User: The target is a nuclear transport factor 2 family protein from Bacteroidota.

Target sequence: MKPTQLVFNFQLIEDKLNDAYVNNDCEKLEELLSNGWSIVEPSFGIISKTDFLKLMKEGKLVHSKMRKEVLQVKNFENIVIVISKGKNIGEYLNVPFDIEVWVTNIFRIENSRWVCILTQEAPIPCVVA

Starting minibinder: MSQRERDLAIIAKVFVEVYAENGIPLDEKAMRDLAELAAKGLGGDDEDVDFALREIRREARKV

Model: Every structure and binding outcome discussed here is computed, not measured.

User: Is the binder with Ile10Thr/Ile11Leu/Glu36Gly/Leu37Arg predicted to bind more weakly or more strongly than the starting baseline?

Model: Much more weakly, by prediction. In the baseline, Ile10 rests on the target's Phe76, Ile11 on its Ile79 and Ile106, Glu36 on its Ile46, and Leu37 on a patch including Val40 and Leu118. The new design has no reliable placement. Disturbing so many nonpolar contacts is a plausible cause, but no single replacement can be blamed.

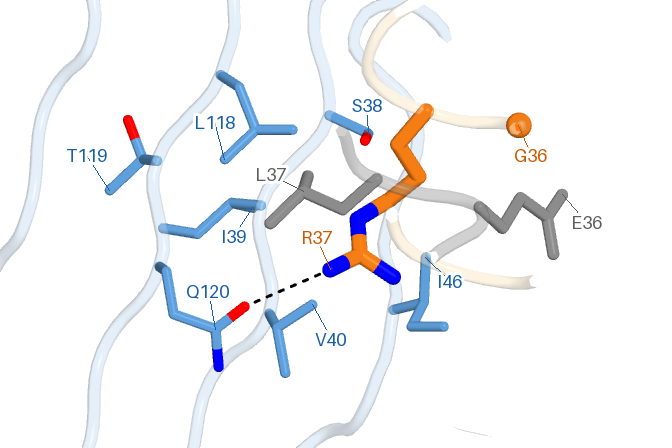
Leu37Arg and Glu36Gly near target Val40, Ile46 and Leu118, with old side chains gray, new ones orange and target residues blue. In every panel, a dashed line is a polar contact in that particular model; only those that persist from model to model count as bonds in the text.

User: Does Leu42Lys raise predicted binding?

Model: No, predicted binding falls sharply. Leu42, in the binder's second helix, only grazes the target's Arg108 and Ile117, yet with lysine the complex becomes uncertain. A positive charge beside that arginine may be unwelcome.

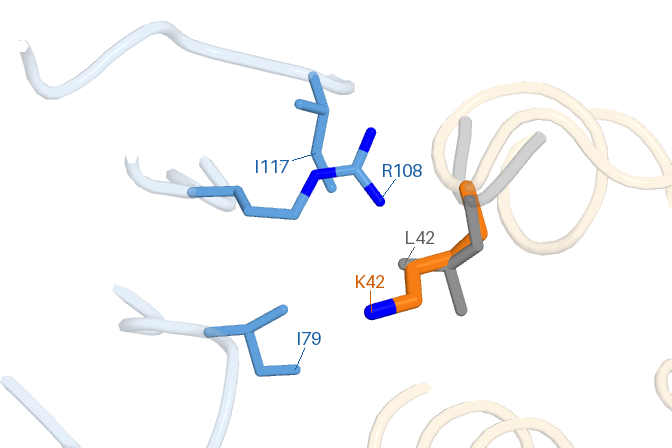
Leu42Lys, overlaid on the baseline pose, near target Arg108 and Ile117.

User: Does Ile11Ala weaken or strengthen the modelled association?

Model: It is predicted to weaken it greatly. Ile11 reaches from the binder's first helix to the target's Ile79 and Ile106, and the alanine design finds no dependable position. A methyl group is probably too small to cover that hydrophobic surface.

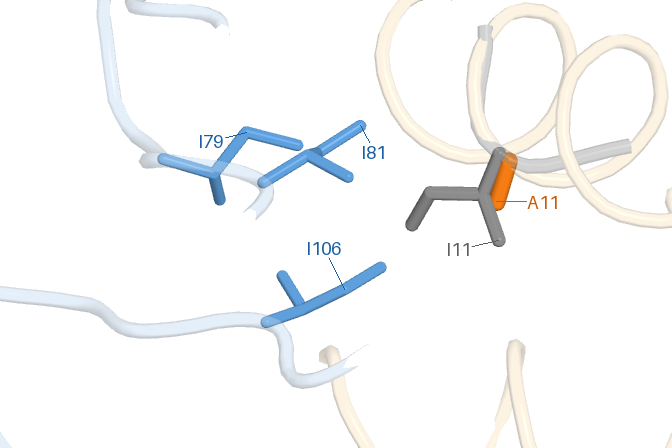
Ile11Ala, overlaid on the baseline pose, near target Ile79 and Ile106.

User: Is Ile11Val/Ile24Val/Leu37Tyr/Leu42Arg expected to bind more weakly or more strongly?

Model: Far more weakly, the predictions suggest, with no convincing complex. The valines shorten Ile11 and Ile24, a loop residue touching the target's Ala122. Tyrosine adds bulk at 37, and arginine brings positive charge near the target's Arg108. Any of these could contribute.

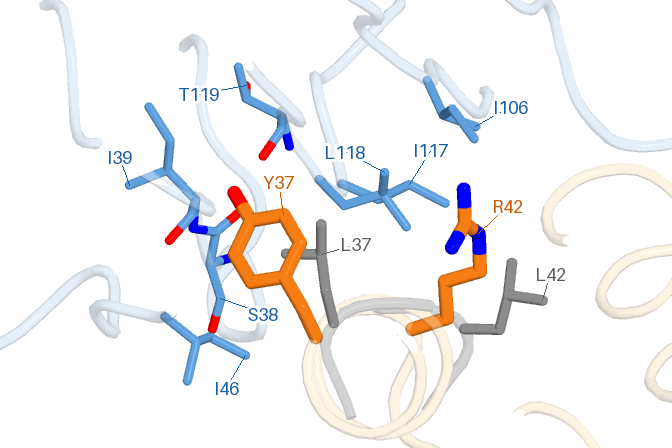
Leu37Tyr and Leu42Arg, overlaid on the baseline pose, near target Ile46, Ile117 and Leu118.

User: Tell me whether Asp7Leu/Phe15Thr/Ile24Val/Leu34Tyr improves computed binding.

Model: It doesn't; modelled binding drops steeply and the pose is unresolved. In the baseline, Asp7 skims the target's Asn78, Phe15 covers its Thr104 and Leu118, Ile24 meets its Ala122, and Leu34 its Gln120. Losing the broad phenylalanine ring could be costly, though this design doesn't isolate it.

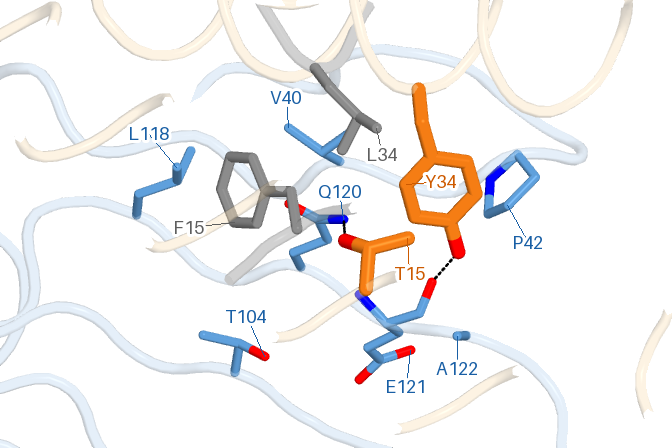
Phe15Thr and Leu34Tyr near target Thr104, Leu118 and Gln120.

User: Does Leu42Val loosen or tighten the modelled association?

Model: It loosens it in the predictions. Valine brushes the target's Arg108 and Ile117 as leucine does, and the binder's Glu17 even gains a salt bridge to the target's Lys74. The contacts don't explain the loss, though valine is generally less suited to helices.

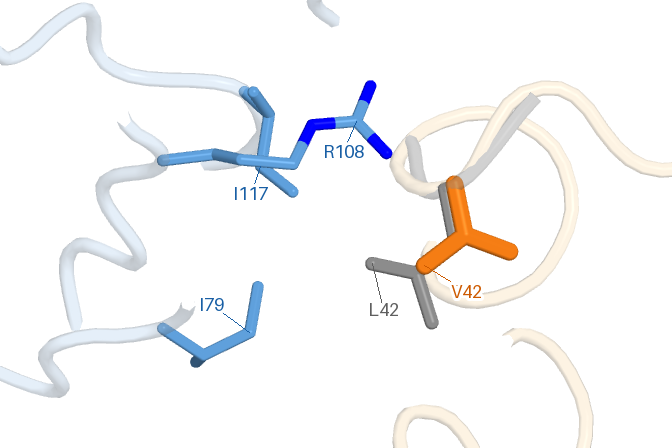
Leu42Val near target Arg108 and Ile117.

User: Is Lys29Arg expected to make a weaker binder or a stronger one?

Model: A much stronger one, by prediction, so it becomes the baseline. Lys29, in the second helix, lightly touches the target's Gly45, while arginine makes no lasting target contact here. Arginine keeps the charge and offers more hydrogen bond donors, but the contacts leave the gain unexplained.

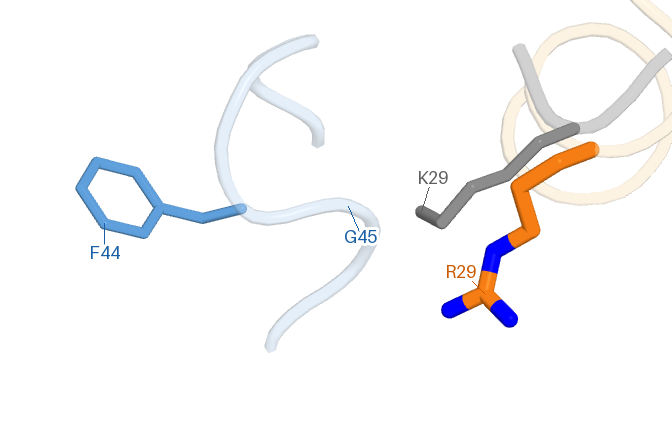
Lys29Arg near target Phe44 and Gly45.

User: Does Ile10Met raise predicted binding?

Model: No, computed binding is much lower. Both side chains lie against the target's Phe76, so that contact survives. Perhaps flexible methionine fits the ring less snugly than branched isoleucine.

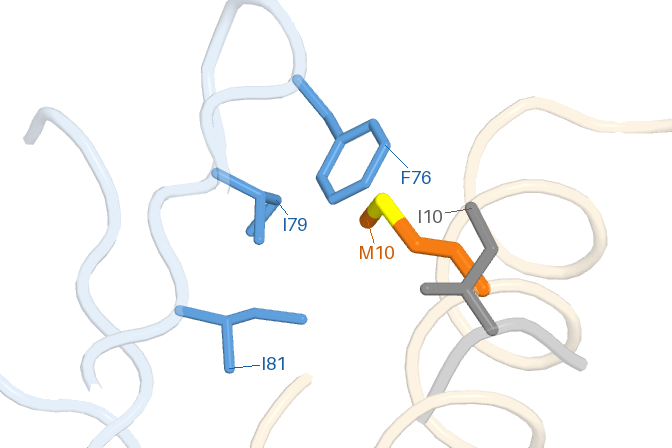
Ile10Met near target Phe76, Ile79 and Ile81.

User: Does Tyr19Ala weaken or strengthen the computed association?

Model: It is expected to weaken it severely. Tyr19, in the first helix, leans on the target's Gln120, and with alanine the binder cannot be placed reliably. The large ring probably supplies surface that a methyl group cannot.

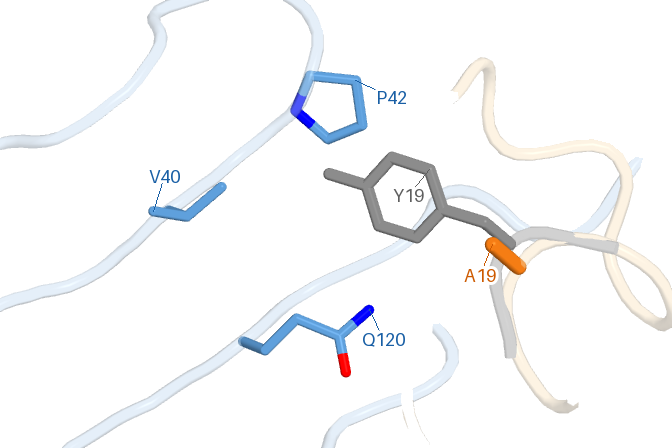
Tyr19Ala, overlaid on the baseline pose, near target Val40, Pro42 and Gln120.

User: Is Leu37Val predicted to bind more weakly or more strongly?

Model: Probably neither; the predictions are roughly equal and the baseline stays. Valine keeps leucine's contacts with the target's Val40, Ile46 and Leu118, while giving up Ser38, Ile39 and Gln120. A smaller nonpolar side chain seems sufficient at this second-helix position.

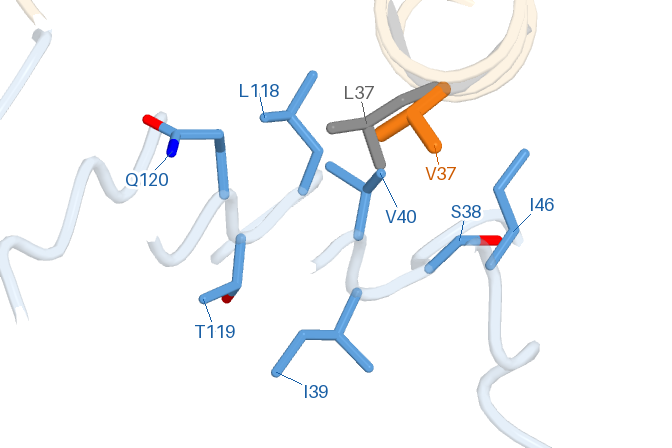
Leu37Val near target Val40, Ile46 and Leu118.

User: Tell me whether Ile11Phe improves modelled binding.

Model: It doesn't; predicted binding falls a long way. Isoleucine's fit against the target's Ile79 and Ile106 gives way to an uncertain complex. Since alanine also fares badly, this site appears to need a particular size and shape as well as hydrophobicity.

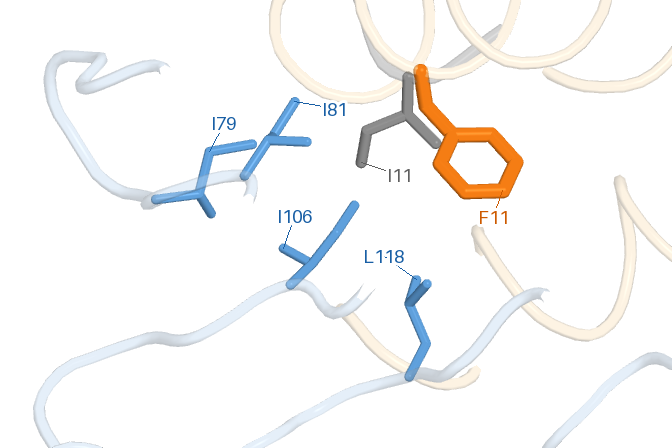
Ile11Phe, overlaid on the baseline pose, near target Ile79, Ile81 and Ile106.

User: Does Glu21Pro loosen or tighten the predicted association?

Model: It loosens it greatly in the model. Neither residue keeps a regular contact with the target. Proline lacks a backbone amide hydrogen, so it may distort the end of the first helix and shift neighbors that do make contact.

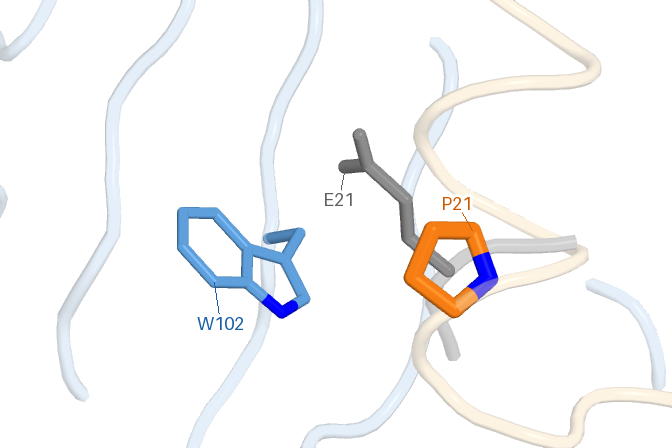
Glu21Pro with target Trp102.

User: Is Glu36Asp expected to make a weaker binder or a stronger one?

Model: A far weaker one, according to the predictions. Glu36 lies against the target's Ile46, and the aspartate design has no trustworthy pose. The charge is unchanged, so glutamate's extra methylene may matter, either for touching Ile46 or for stabilizing the second helix.

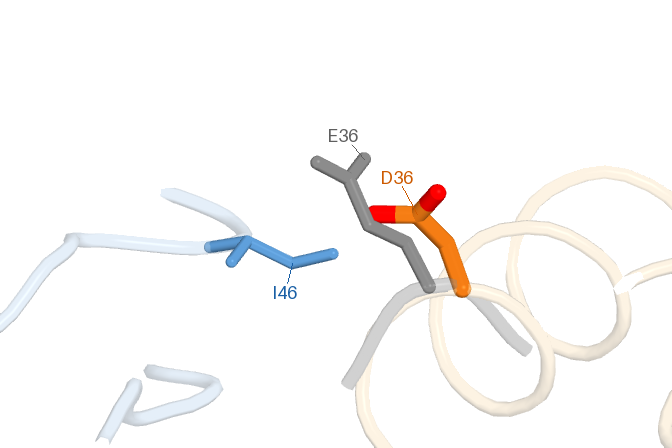
Glu36Asp near target Ile46.

User: Does Glu21Tyr raise computed binding?

Model: Yes, predicted binding rises greatly, and this design, which keeps Arg29, becomes the baseline. Tyrosine, like glutamate, makes no persistent target contact, so the contacts don't account for the gain. Removing a negative charge or adding a ring may help indirectly.

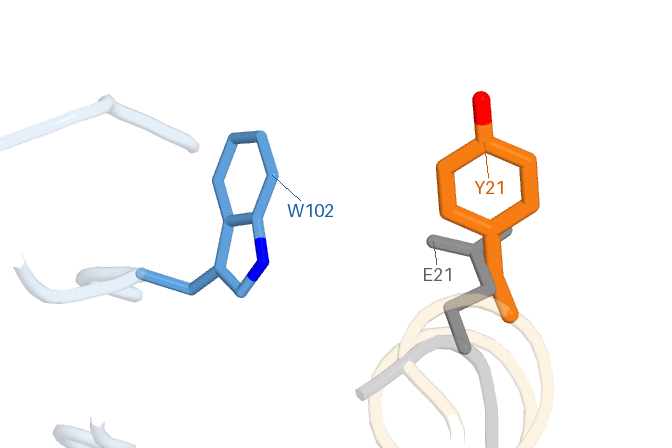
Glu21Tyr with target Trp102.

User: Does Gln3Glu/Ile10Asp/Tyr19Ala/Arg29Ser weaken or strengthen the modelled association?

Model: It is predicted to weaken it drastically, leaving the pose undetermined. In the baseline, Gln3 touches the target's Asn78, Ile10 its Phe76 and Tyr19 its Gln120, while Arg29 has no stable partner. Aspartate suits an aromatic neighbor poorly, and Tyr19Ala is damaging alone, but their shares here can't be separated.

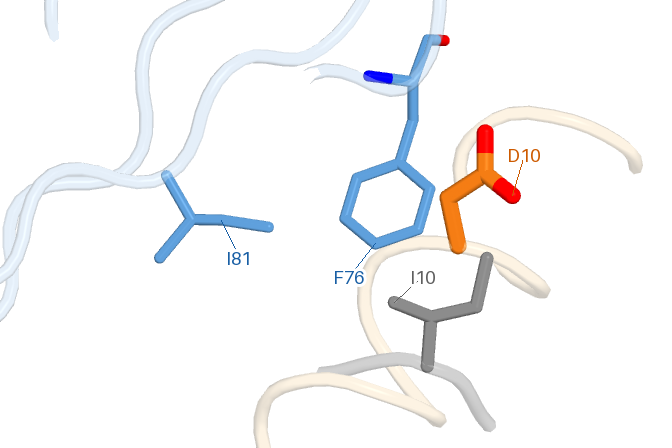
Ile10Asp near target Phe76 and Ile81.

User: Is Asn22Arg/Asp33Asn/Leu37Ala/Val49Ala expected to bind more weakly or more strongly?

Model: More strongly, by prediction, and all four replacements enter the baseline. Arg22 stays against the target's Trp102 but loses asparagine's hydrogen bond to it. Asn33 keeps the target's Gly45 and trades Val40 for Ile46. Ala37 retains only the target's Leu118, and position 49, in the third helix, stays clear of the interface.

Elsewhere, the binder's Val14 gains the target's Lys74 and Phe76, and Phe15 gains its Thr104. A smaller residue at 37 might let the first helix settle closer, but no one replacement can take the credit.

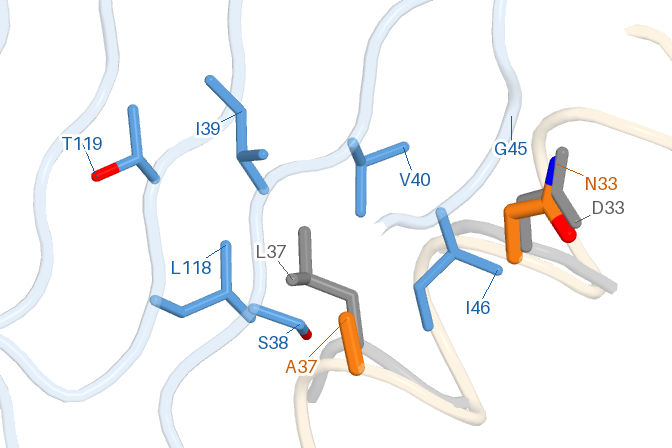
Leu37Ala and Asp33Asn near target Val40, Gly45, Ile46 and Leu118.

User: Tell me whether Asp7Glu/Phe15Tyr/Tyr19Arg/Ile24Arg improves predicted binding.

Model: It doesn't; computed binding is lower. Glu7 gains contact with the target's Ile79 and a salt bridge to its Arg108. However, Tyr15 loses phenylalanine's hold on the target's Thr104, Ile106, Leu118 and Gln120, and Arg19 loses tyrosine's contact and hydrogen bond with Gln120. Arg24 leaves the target's Trp102 and only skims its Pro42, Ala122 and Pro123.

The binder's Gln3 and Ile11 also slip from the target's Asn78 and Ile79, and a hydrogen bond the baseline makes from Arg29 to the target's Pro42 backbone disappears. These losses apparently outweigh the salt bridge.

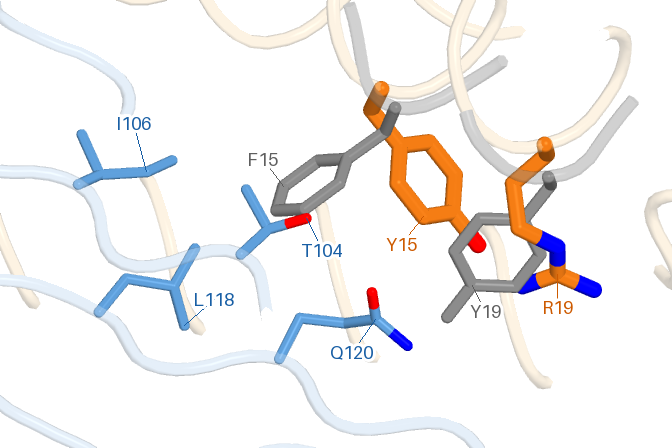
Phe15Tyr and Tyr19Arg near target Thr104, Ile106, Leu118 and Gln120.

User: Which design is best overall?

Model: The one carrying Glu21Tyr/Asn22Arg/Lys29Arg/Asp33Asn/Leu37Ala/Val49Ala. It is predicted to bind far better than the start, with a confidently modelled interface.

Its sequence: MSQRERDLAIIAKVFVEVYAYRGIPLDERAMRNLAEAAAKGLGGDDEDADFALREIRREARKV

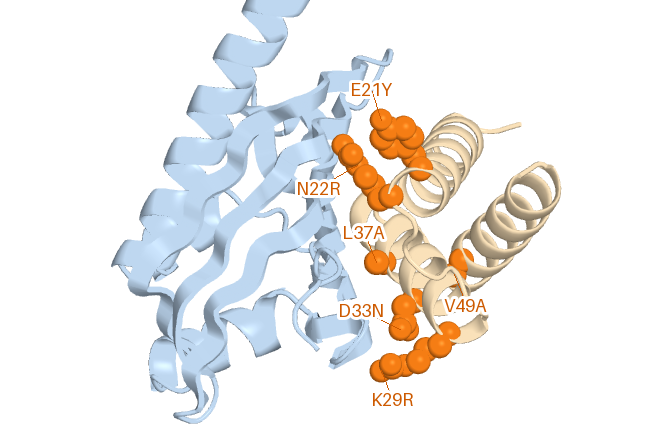
The final complex, with the target pale blue, the binder pale orange and side chains that differ from the start as orange spheres.

User: What does this target want from a binder?

Model: The predictions favor a largely nonpolar face laid across the target's strands. On the binder's first helix, that means Ile10 against the target's Phe76, Ile11 against Ile79 and Ile106, Val14 against Ile81, Phe15 over Thr104 and Leu118, and Tyr19 hydrogen bonded to Gln120. The binder's Arg22 and Ile24 cover the target's Trp102.

On the second helix, the predictions favor Glu36 beside the target's Ile46 and Leu42 beside its Ile117, while position 37 accepts a smaller nonpolar residue. Arg29 and Tyr21 each bring a large predicted gain that their immediate contacts don't explain.

The predictions argue against resizing Ile11, stripping the ring from Tyr19, shortening Glu36, and placing methionine at 10, proline at 21, or lysine or valine at 42. They also caution against trading nonpolar contacts for charge, since neither design that gains a salt bridge improves on its baseline.